The target was a DUF3850 domain-containing protein from Rosenbergiella.

Target sequence: MAVIHELKINPEYFVEVKDGRKKAELRKADREFLRGDYLLLREWNGYRFDRQLPVKVTHILPVRDFIPGGDDWVIMSFRMVTLDDISEIISAKVNDAGESL

Starting nanobody, numbered sequentially along the chain: QVKLEESGGGLVQAGGSLRLSCAASERFNIMYAMAWFRQAPGAEREFVAVIGWLSGSTYYADSVKGRFTISRDNAKVTVYLQMNNLKREDTAVYFCAVENLFTSRPRRFEPDYWGQGTQVTVSS

Co-folded model of the target and the binder:
């Protein structure tokens, strides 16, 4: 089951994702990140949230495989959300709503 | 703050048709879906139909499949519910709703904004 993770991101990196130049995030895995999950990147300027951008995780690279120390860091590759992704999200809500009567 | 204004409700005989409209005060992006819910007296509010704002994907509750059609007009920022072959069990207050698909729980609807509702009454 795909999960949506809300992540803060600095404005300079947000712009790079929005413009299609930045396609990966290095994060501490303080929760389980999985391929197929979504990241809702929230632009944080130090005082308040501004813009938001959804992306879909396409690959997860455990950093510990390349850097010793047992670190809990991962590199998440991602792509922009598509219209098909939206259809999948809506379908999951409808199926559960119907089953959860 | 998004405002939703429903219209088109009323009294109709069983087998008849109605078209509901819901106009929104703001445009939406890829993250949003618009939906119709209904609530009969003494019942909980139930899902009727949903459309992804940009995707145009539509989904329906089993009880209305083949009779109801949800559609949208992007220029007017309006969603419609065409209701055909109405039955007495369709009598309810119908609510328009808008949901951000990425800030709500992924396996249930949790609309961010609701309209005030419009009454649909189906008589024998």

All structures and effects on binding were computed predictions rather than measurements.

## Trial 1: Ser55Gly + Phe109Ile

In the binder, Ser55 (CDR2) lay against target Leu83 and Ile86, and Phe109 (CDR3) against target Lys93, Val94 and Ala97. The pair was predicted to improve binding and became the parent sequence. Gly55 only grazed Leu83 and Ile109 kept just Lys93, but binder Ile30 gained target Thr82. Smaller side chains may have let the loops settle, though neither mutation was tested alone.

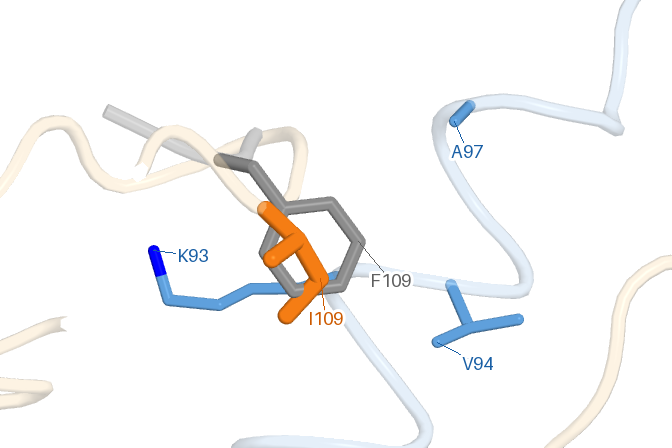
Phe109Ile beside target Lys93, Val94 and Ala97, with the old side chain gray, the new one orange and target residues blue. In every panel, a dashed line is a polar contact in that particular model; the text counts only contacts that most of the models share.

## Trial 2: Pro106Ser

Pro106 in CDR3 brushed target Met1 and Lys93. Predicted binding was stronger with serine, which was carried forward. The backbone of Ser106 hydrogen-bonded to Lys93, replacing a bond from binder Arg105. Removing the proline ring perhaps freed the loop to fit around the lysine.

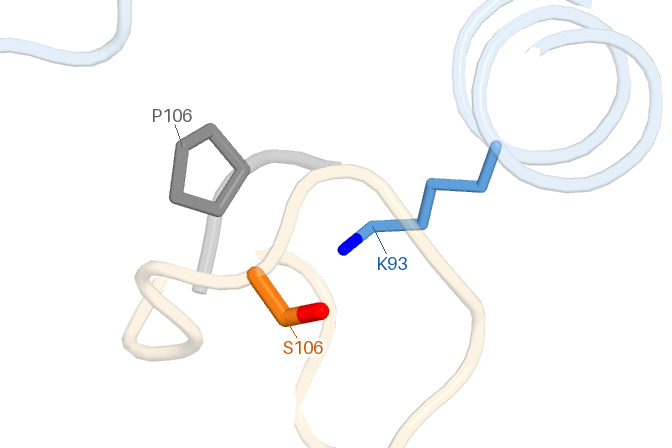
Pro106Ser near target Lys93, with the old binder overlaid on the new pose.

## Trial 3: Met31Ile + Leu54Ile + Arg108Tyr + Ile109Ala

Met31 (CDR1) rested on target Pro54, and Leu54 (CDR2) grazed target Leu83. Arg108 and Ile109 (CDR3) both met target Lys93, the arginine through its backbone while also touching Ala97. The set was expected to reduce affinity sharply and was dropped. Ile31 added target Gln52 and Ile54 sat closer against Leu83, but Tyr108 and Ala109 made no lasting contact, a loss that may have outweighed those gains.

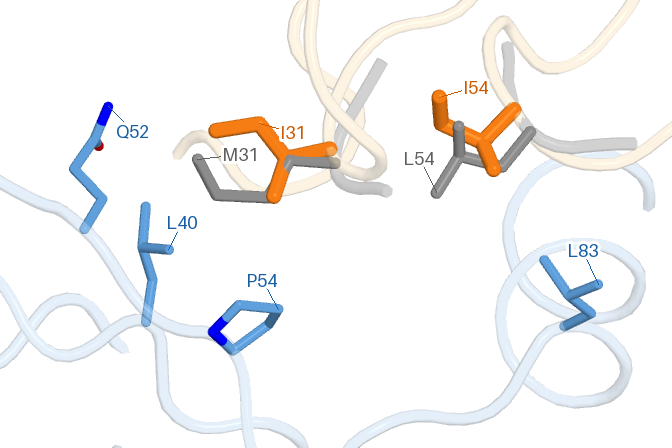
Met31Ile and Leu54Ile with target Leu40, Gln52, Pro54 and Leu83.

## Trial 4: Leu101Asn

Leu101 in CDR3 nestled against Ile86, Ile89, Ile90 and Lys93 on the target's helix. Asparagine was predicted to impair binding severely, so leucine stayed. The complex could not be modelled reliably, probably because a polar amide gives up water beside these isoleucines without finding hydrogen-bond partners.

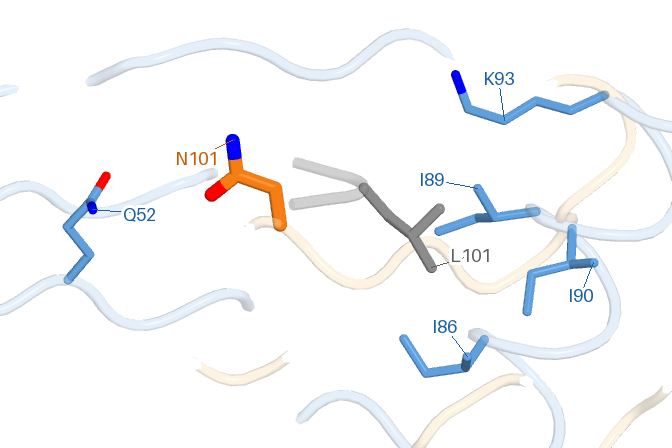
Leu101Asn overlaid on the earlier pose, near target Ile86, Ile89, Ile90 and Lys93.

## Trial 5: Ser57Asn

Ser57 in CDR2 made a backbone hydrogen bond to target Ser87. Predicted binding was essentially unchanged, and the parent sequence stood. Asn57 kept the bond and added some packing on Ser87; a backbone interaction plausibly suits either small polar residue.

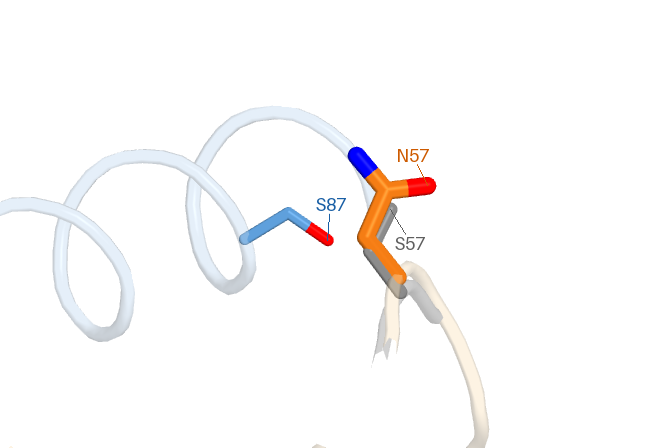
Ser57Asn beside target Ser87.

## Trial 6: Leu101Asn + Ser106Phe + Arg107Asp + Arg108Ala

Within CDR3, Leu101 covered the target's helical isoleucines, the backbones of Ser106 and Arg108 bonded to target Lys93, and Arg107 formed a salt bridge with target Asp96. Predicted binding was far weaker, and nothing was kept. No reliable pose emerged. Asp107 might repel Asp96, but Leu101Asn alone had been enough for such a result.

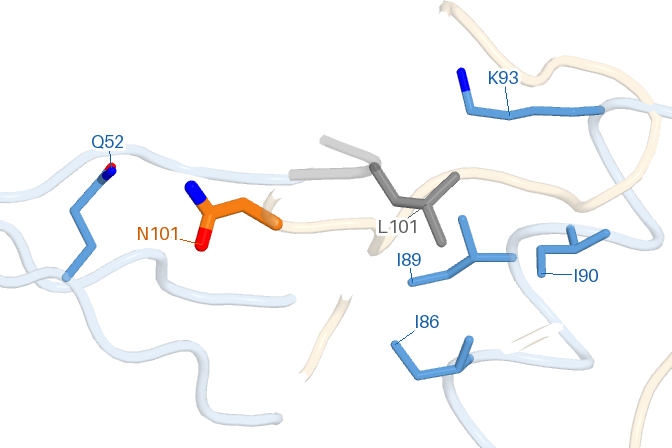
Leu101Asn overlaid on the earlier pose, with target Gln52, Ile86, Ile89, Ile90 and Lys93.

## Trial 7: Ile30Leu + Phe102Leu

Ile30 (CDR1) touched target Val81, Thr82, Leu83 and Ile86. Phe102 (CDR3) sat between the target's strands and helix, against Ile4, Tyr38, Leu40, Pro54, Val81, Ile86 and Ile89. The pair was expected to reduce affinity greatly and was discarded. Its pose was uncertain; leucine may underfill the ring's pocket, although Ile30Leu could have contributed.

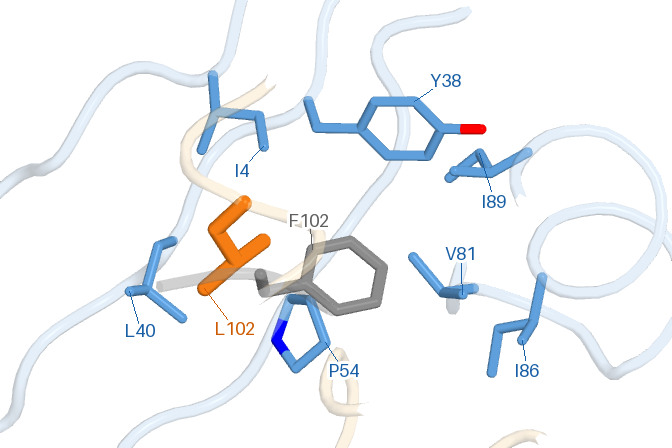
Phe102Leu among target Ile4, Tyr38, Leu40, Pro54, Val81, Ile86 and Ile89.

## Trial 8: Phe28Leu + Met34Ile + Arg105Lys + Glu110Lys

Phe28 and Met34 (CDR1) and Glu110 (CDR3) had no persistent target contact, while Arg105 (CDR3) skimmed target Ile4. Together the mutations were expected to enhance affinity, and they entered the parent sequence. Lys105 lightly touched target Glu6 and the others stayed clear, so contacts did not explain the gain.

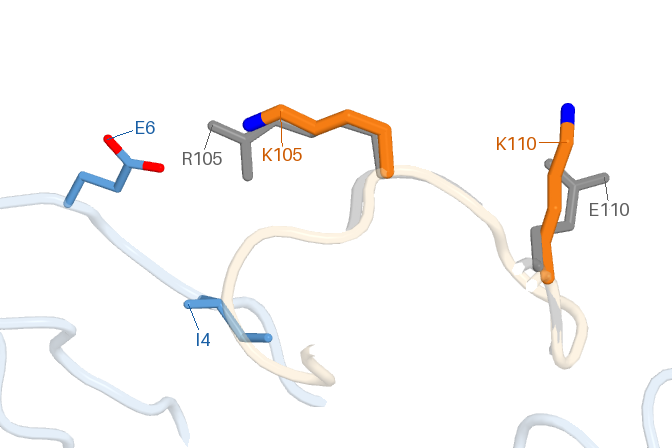
Arg105Lys and Glu110Lys, shown with target Ile4 and Glu6.

## Trial 9: Val50Ile + Gly56Ala + Tyr59Ala + Arg108Leu

In CDR2, Val50 touched target Ile90 and Gly56 grazed Leu83 and Ser87. Tyr59 lay along target Ser87, Ile90, Ser91 and Val94, hydrogen-bonding to the Ser87 backbone, while Arg108 (CDR3) bonded to target Lys93. Predicted binding was weaker, so the parent sequence remained. Ala59 retained only Val94, Ile50 and Ala56 loosened their contacts, and Leu108 traded Lys93 for Asp96. Losing the tyrosine's ring and hydroxyl was one plausible cause.

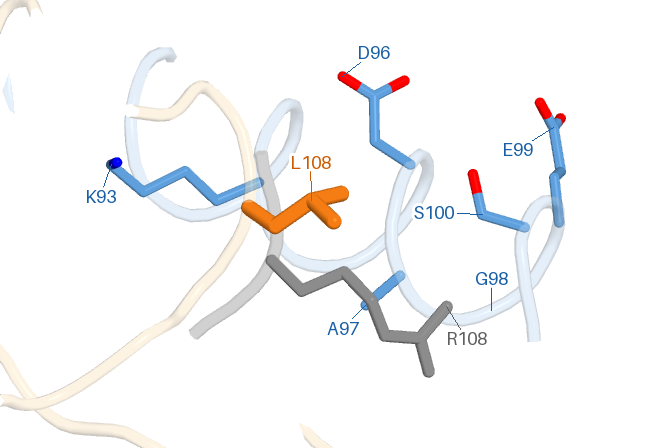
Arg108Leu near target Lys93, Asp96 and Ala97.

## Trial 10: Tyr59Arg + Leu101Ser

Binder Tyr59 and Leu101 both lay on the target helix, sharing Ile90. Replacing them was predicted to impair binding heavily, and both were retained. The variant had no dependable pose. Polar side chains probably suited this greasy surface poorly, though their effects could not be separated.

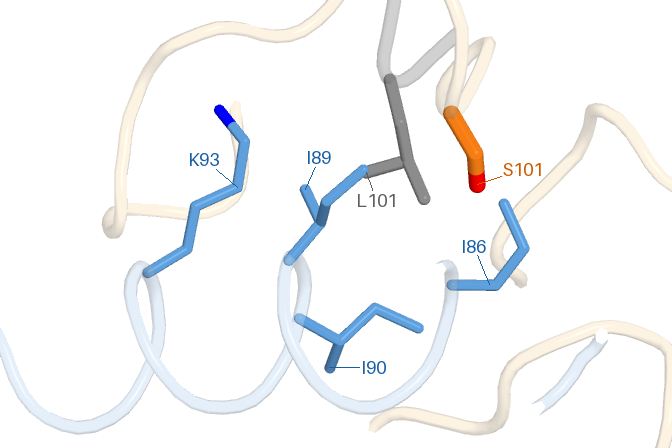
Leu101Ser overlaid on the earlier pose, beside target Ile86, Ile89, Ile90 and Lys93.

## Trial 11: Ile109Ala

Ile109 in CDR3 leaned on target Lys93. Alanine was expected to reduce affinity and was not adopted. It only brushed the target's Ser100 and Leu101, while binder Tyr59 lost Val94 and binder Arg108 lost its bond to Lys93. A methyl group seemed too small to brace the loop against the lysine's aliphatic stem.

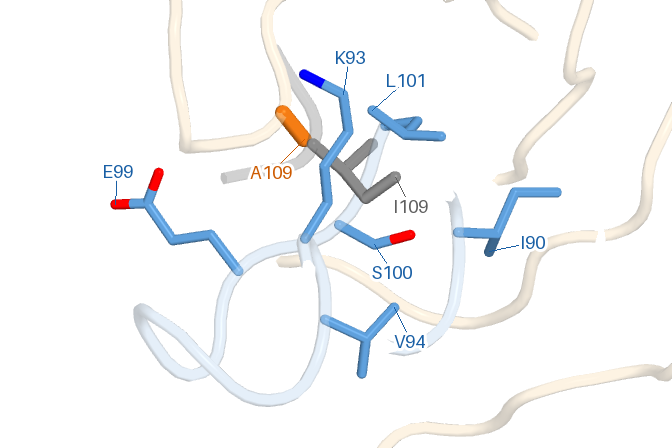
Ile109Ala with target Lys93, Val94, Ser100 and Leu101.

## Trial 12: Ile51Leu + Leu101Arg

Ile51 (CDR2) just reached target Ile90, which binder Leu101 covered along with Ile86 and Ile89. Predicted binding became much weaker, leaving the parent sequence in place. No pose was trustworthy. Burying a charge among isoleucines and beside target Lys93 was the likelier cause, though not isolated.

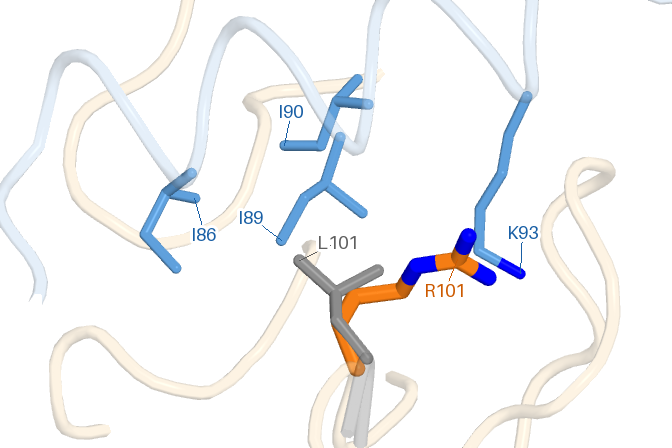
Leu101Arg overlaid on the earlier pose, near target Ile86, Ile89, Ile90 and Lys93.

## Trial 13: Met31Phe + Ser57Thr

Binder Met31 rested on target Pro54, and the backbone of binder Ser57 bonded to target Ser87. The pair was predicted to impair binding substantially and was set aside. Yet Phe31 added target Leu40 and Gln52, and Thr57 kept the bond, so the contacts offered no explanation.

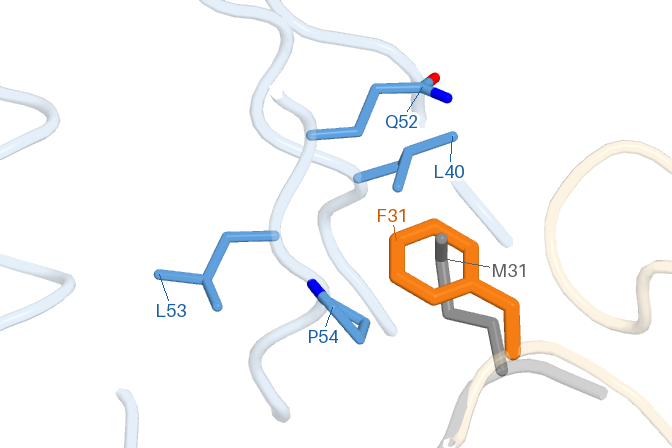
Met31Phe near target Leu40, Gln52 and Pro54.

## Trial 14: Thr103Asn

Thr103 in CDR3 lightly touched target Leu40 and Gln52. With asparagine, predicted binding was weaker, so threonine stayed. Asn103 grazed target Lys93 instead, while binder Ala33 lost Ile90 and binder Arg108 lost its Lys93 bond. Threonine's branched side chain may have helped shape the loop.

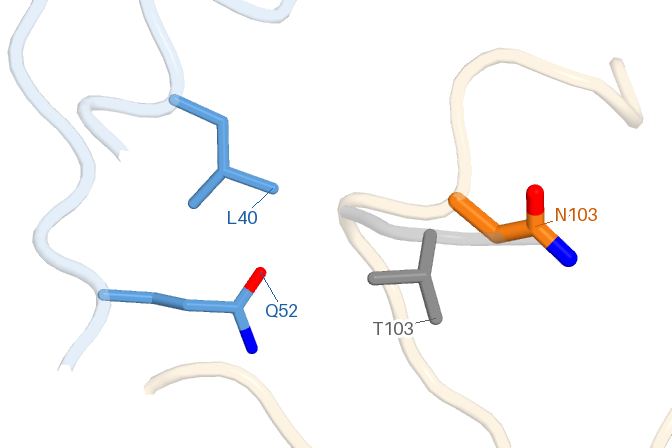
Thr103Asn beside target Leu40 and Gln52.

## Trial 15: Ile51Leu + Tyr59Thr + Phe102Leu + Arg107Lys

In the binder, Ile51 grazed target Ile90, Tyr59 lined the helix, Phe102 occupied the hydrophobic pocket and Arg107 paired with target Asp96. A large reduction in affinity was expected, and the set was dropped. Leu51 behaved as before, but Thr59 kept only Val94, Leu102 kept only Ile4 and Pro54, and Lys107 lost the salt bridge. These losses probably added up.

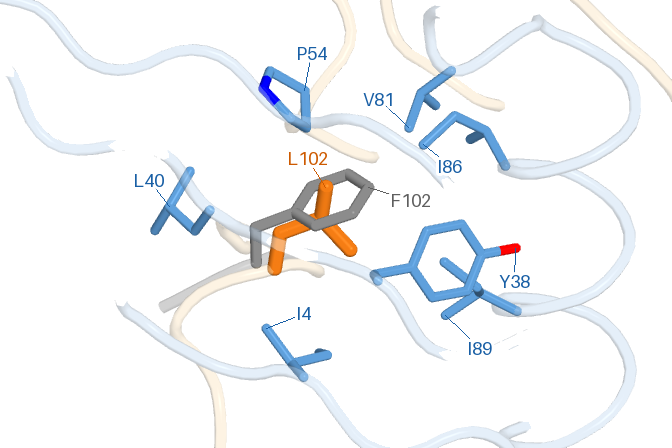
Phe102Leu with target Ile4, Tyr38, Leu40, Pro54, Val81, Ile86 and Ile89.

## Trial 16: Arg108Lys

Arg108 in CDR3 bonded to target Lys93 through its backbone. Lysine left predicted binding about level and was not carried forward. The bond survived, presumably because a similarly long, positive side chain preserved the loop's shape.

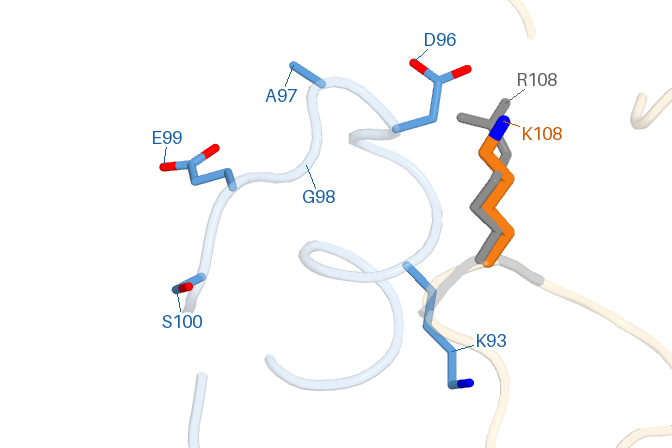
Arg108Lys near target Lys93, Asp96 and Ala97.

## Trial 17: Phe102Tyr + Ser104Thr

In CDR3, Phe102 filled the pocket between the target's strands and helix, and Ser104 brushed target Lys93. The pair was predicted to impair binding greatly and was not kept. Tyr102 held only target Leu40, and Thr104 had no stable contact. The nonpolar pocket may not accommodate a hydroxyl, although Ser104Thr could share responsibility.

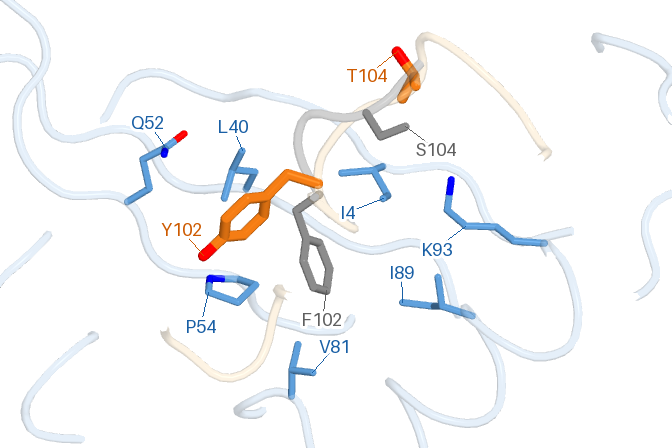
Phe102Tyr and Ser104Thr with target Ile4, Leu40, Pro54, Val81, Ile89 and Lys93.

## Best design

The best design came from trial 8 and carried Phe28Leu + Met34Ile + Ser55Gly + Arg105Lys + Pro106Ser + Phe109Ile + Glu110Lys. Its interface was confidently modelled, and predicted binding was far stronger than at the start.

Final sequence: QVKLEESGGGLVQAGGSLRLSCAASERLNIMYAIAWFRQAPGAEREFVAVIGWLGGSTYYADSVKGRFTISRDNAKVTVYLQMNNLKREDTAVYFCAVENLFTSKSRRIKPDYWGQGTQVTVSS

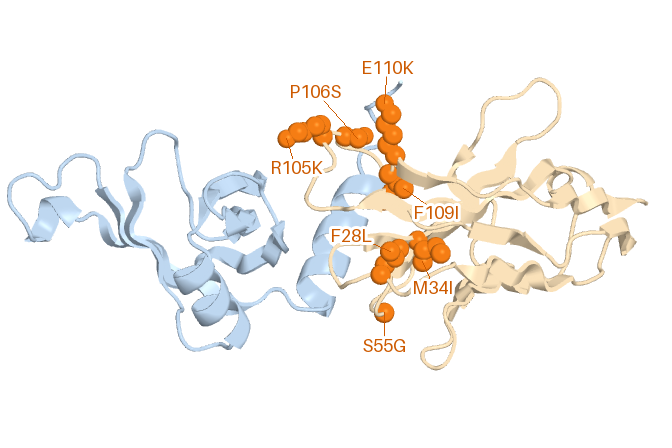
The final complex, with the target pale blue, the binder pale orange and side chains differing from the start as orange spheres.

## What the target wanted

The predictions favored a hydrophobic core in CDR3: Leu101 on target Ile86, Ile89 and Ile90, and Phe102 in the neighboring pocket. Around it, binder Ile30 covered target Val81 and Leu83, and binder Tyr59 offered the helix a ring and a hydroxyl. Target Lys93 was held by a salt bridge from binder Glu99, backbone bonds from Ser106 and Arg108, and the nonpolar bulk of Ile109. Binder Arg107 complemented target Asp96.

The predictions tolerated asparagine at binder position 57 and lysine at 108. They disfavored polar or charged residues at 101, alanine at 109 and asparagine at 103. Every variant replacing Met31, Tyr59 or Phe102 also fared worse, though always alongside other mutations, and extra contacts alone did not reliably signal stronger predicted binding.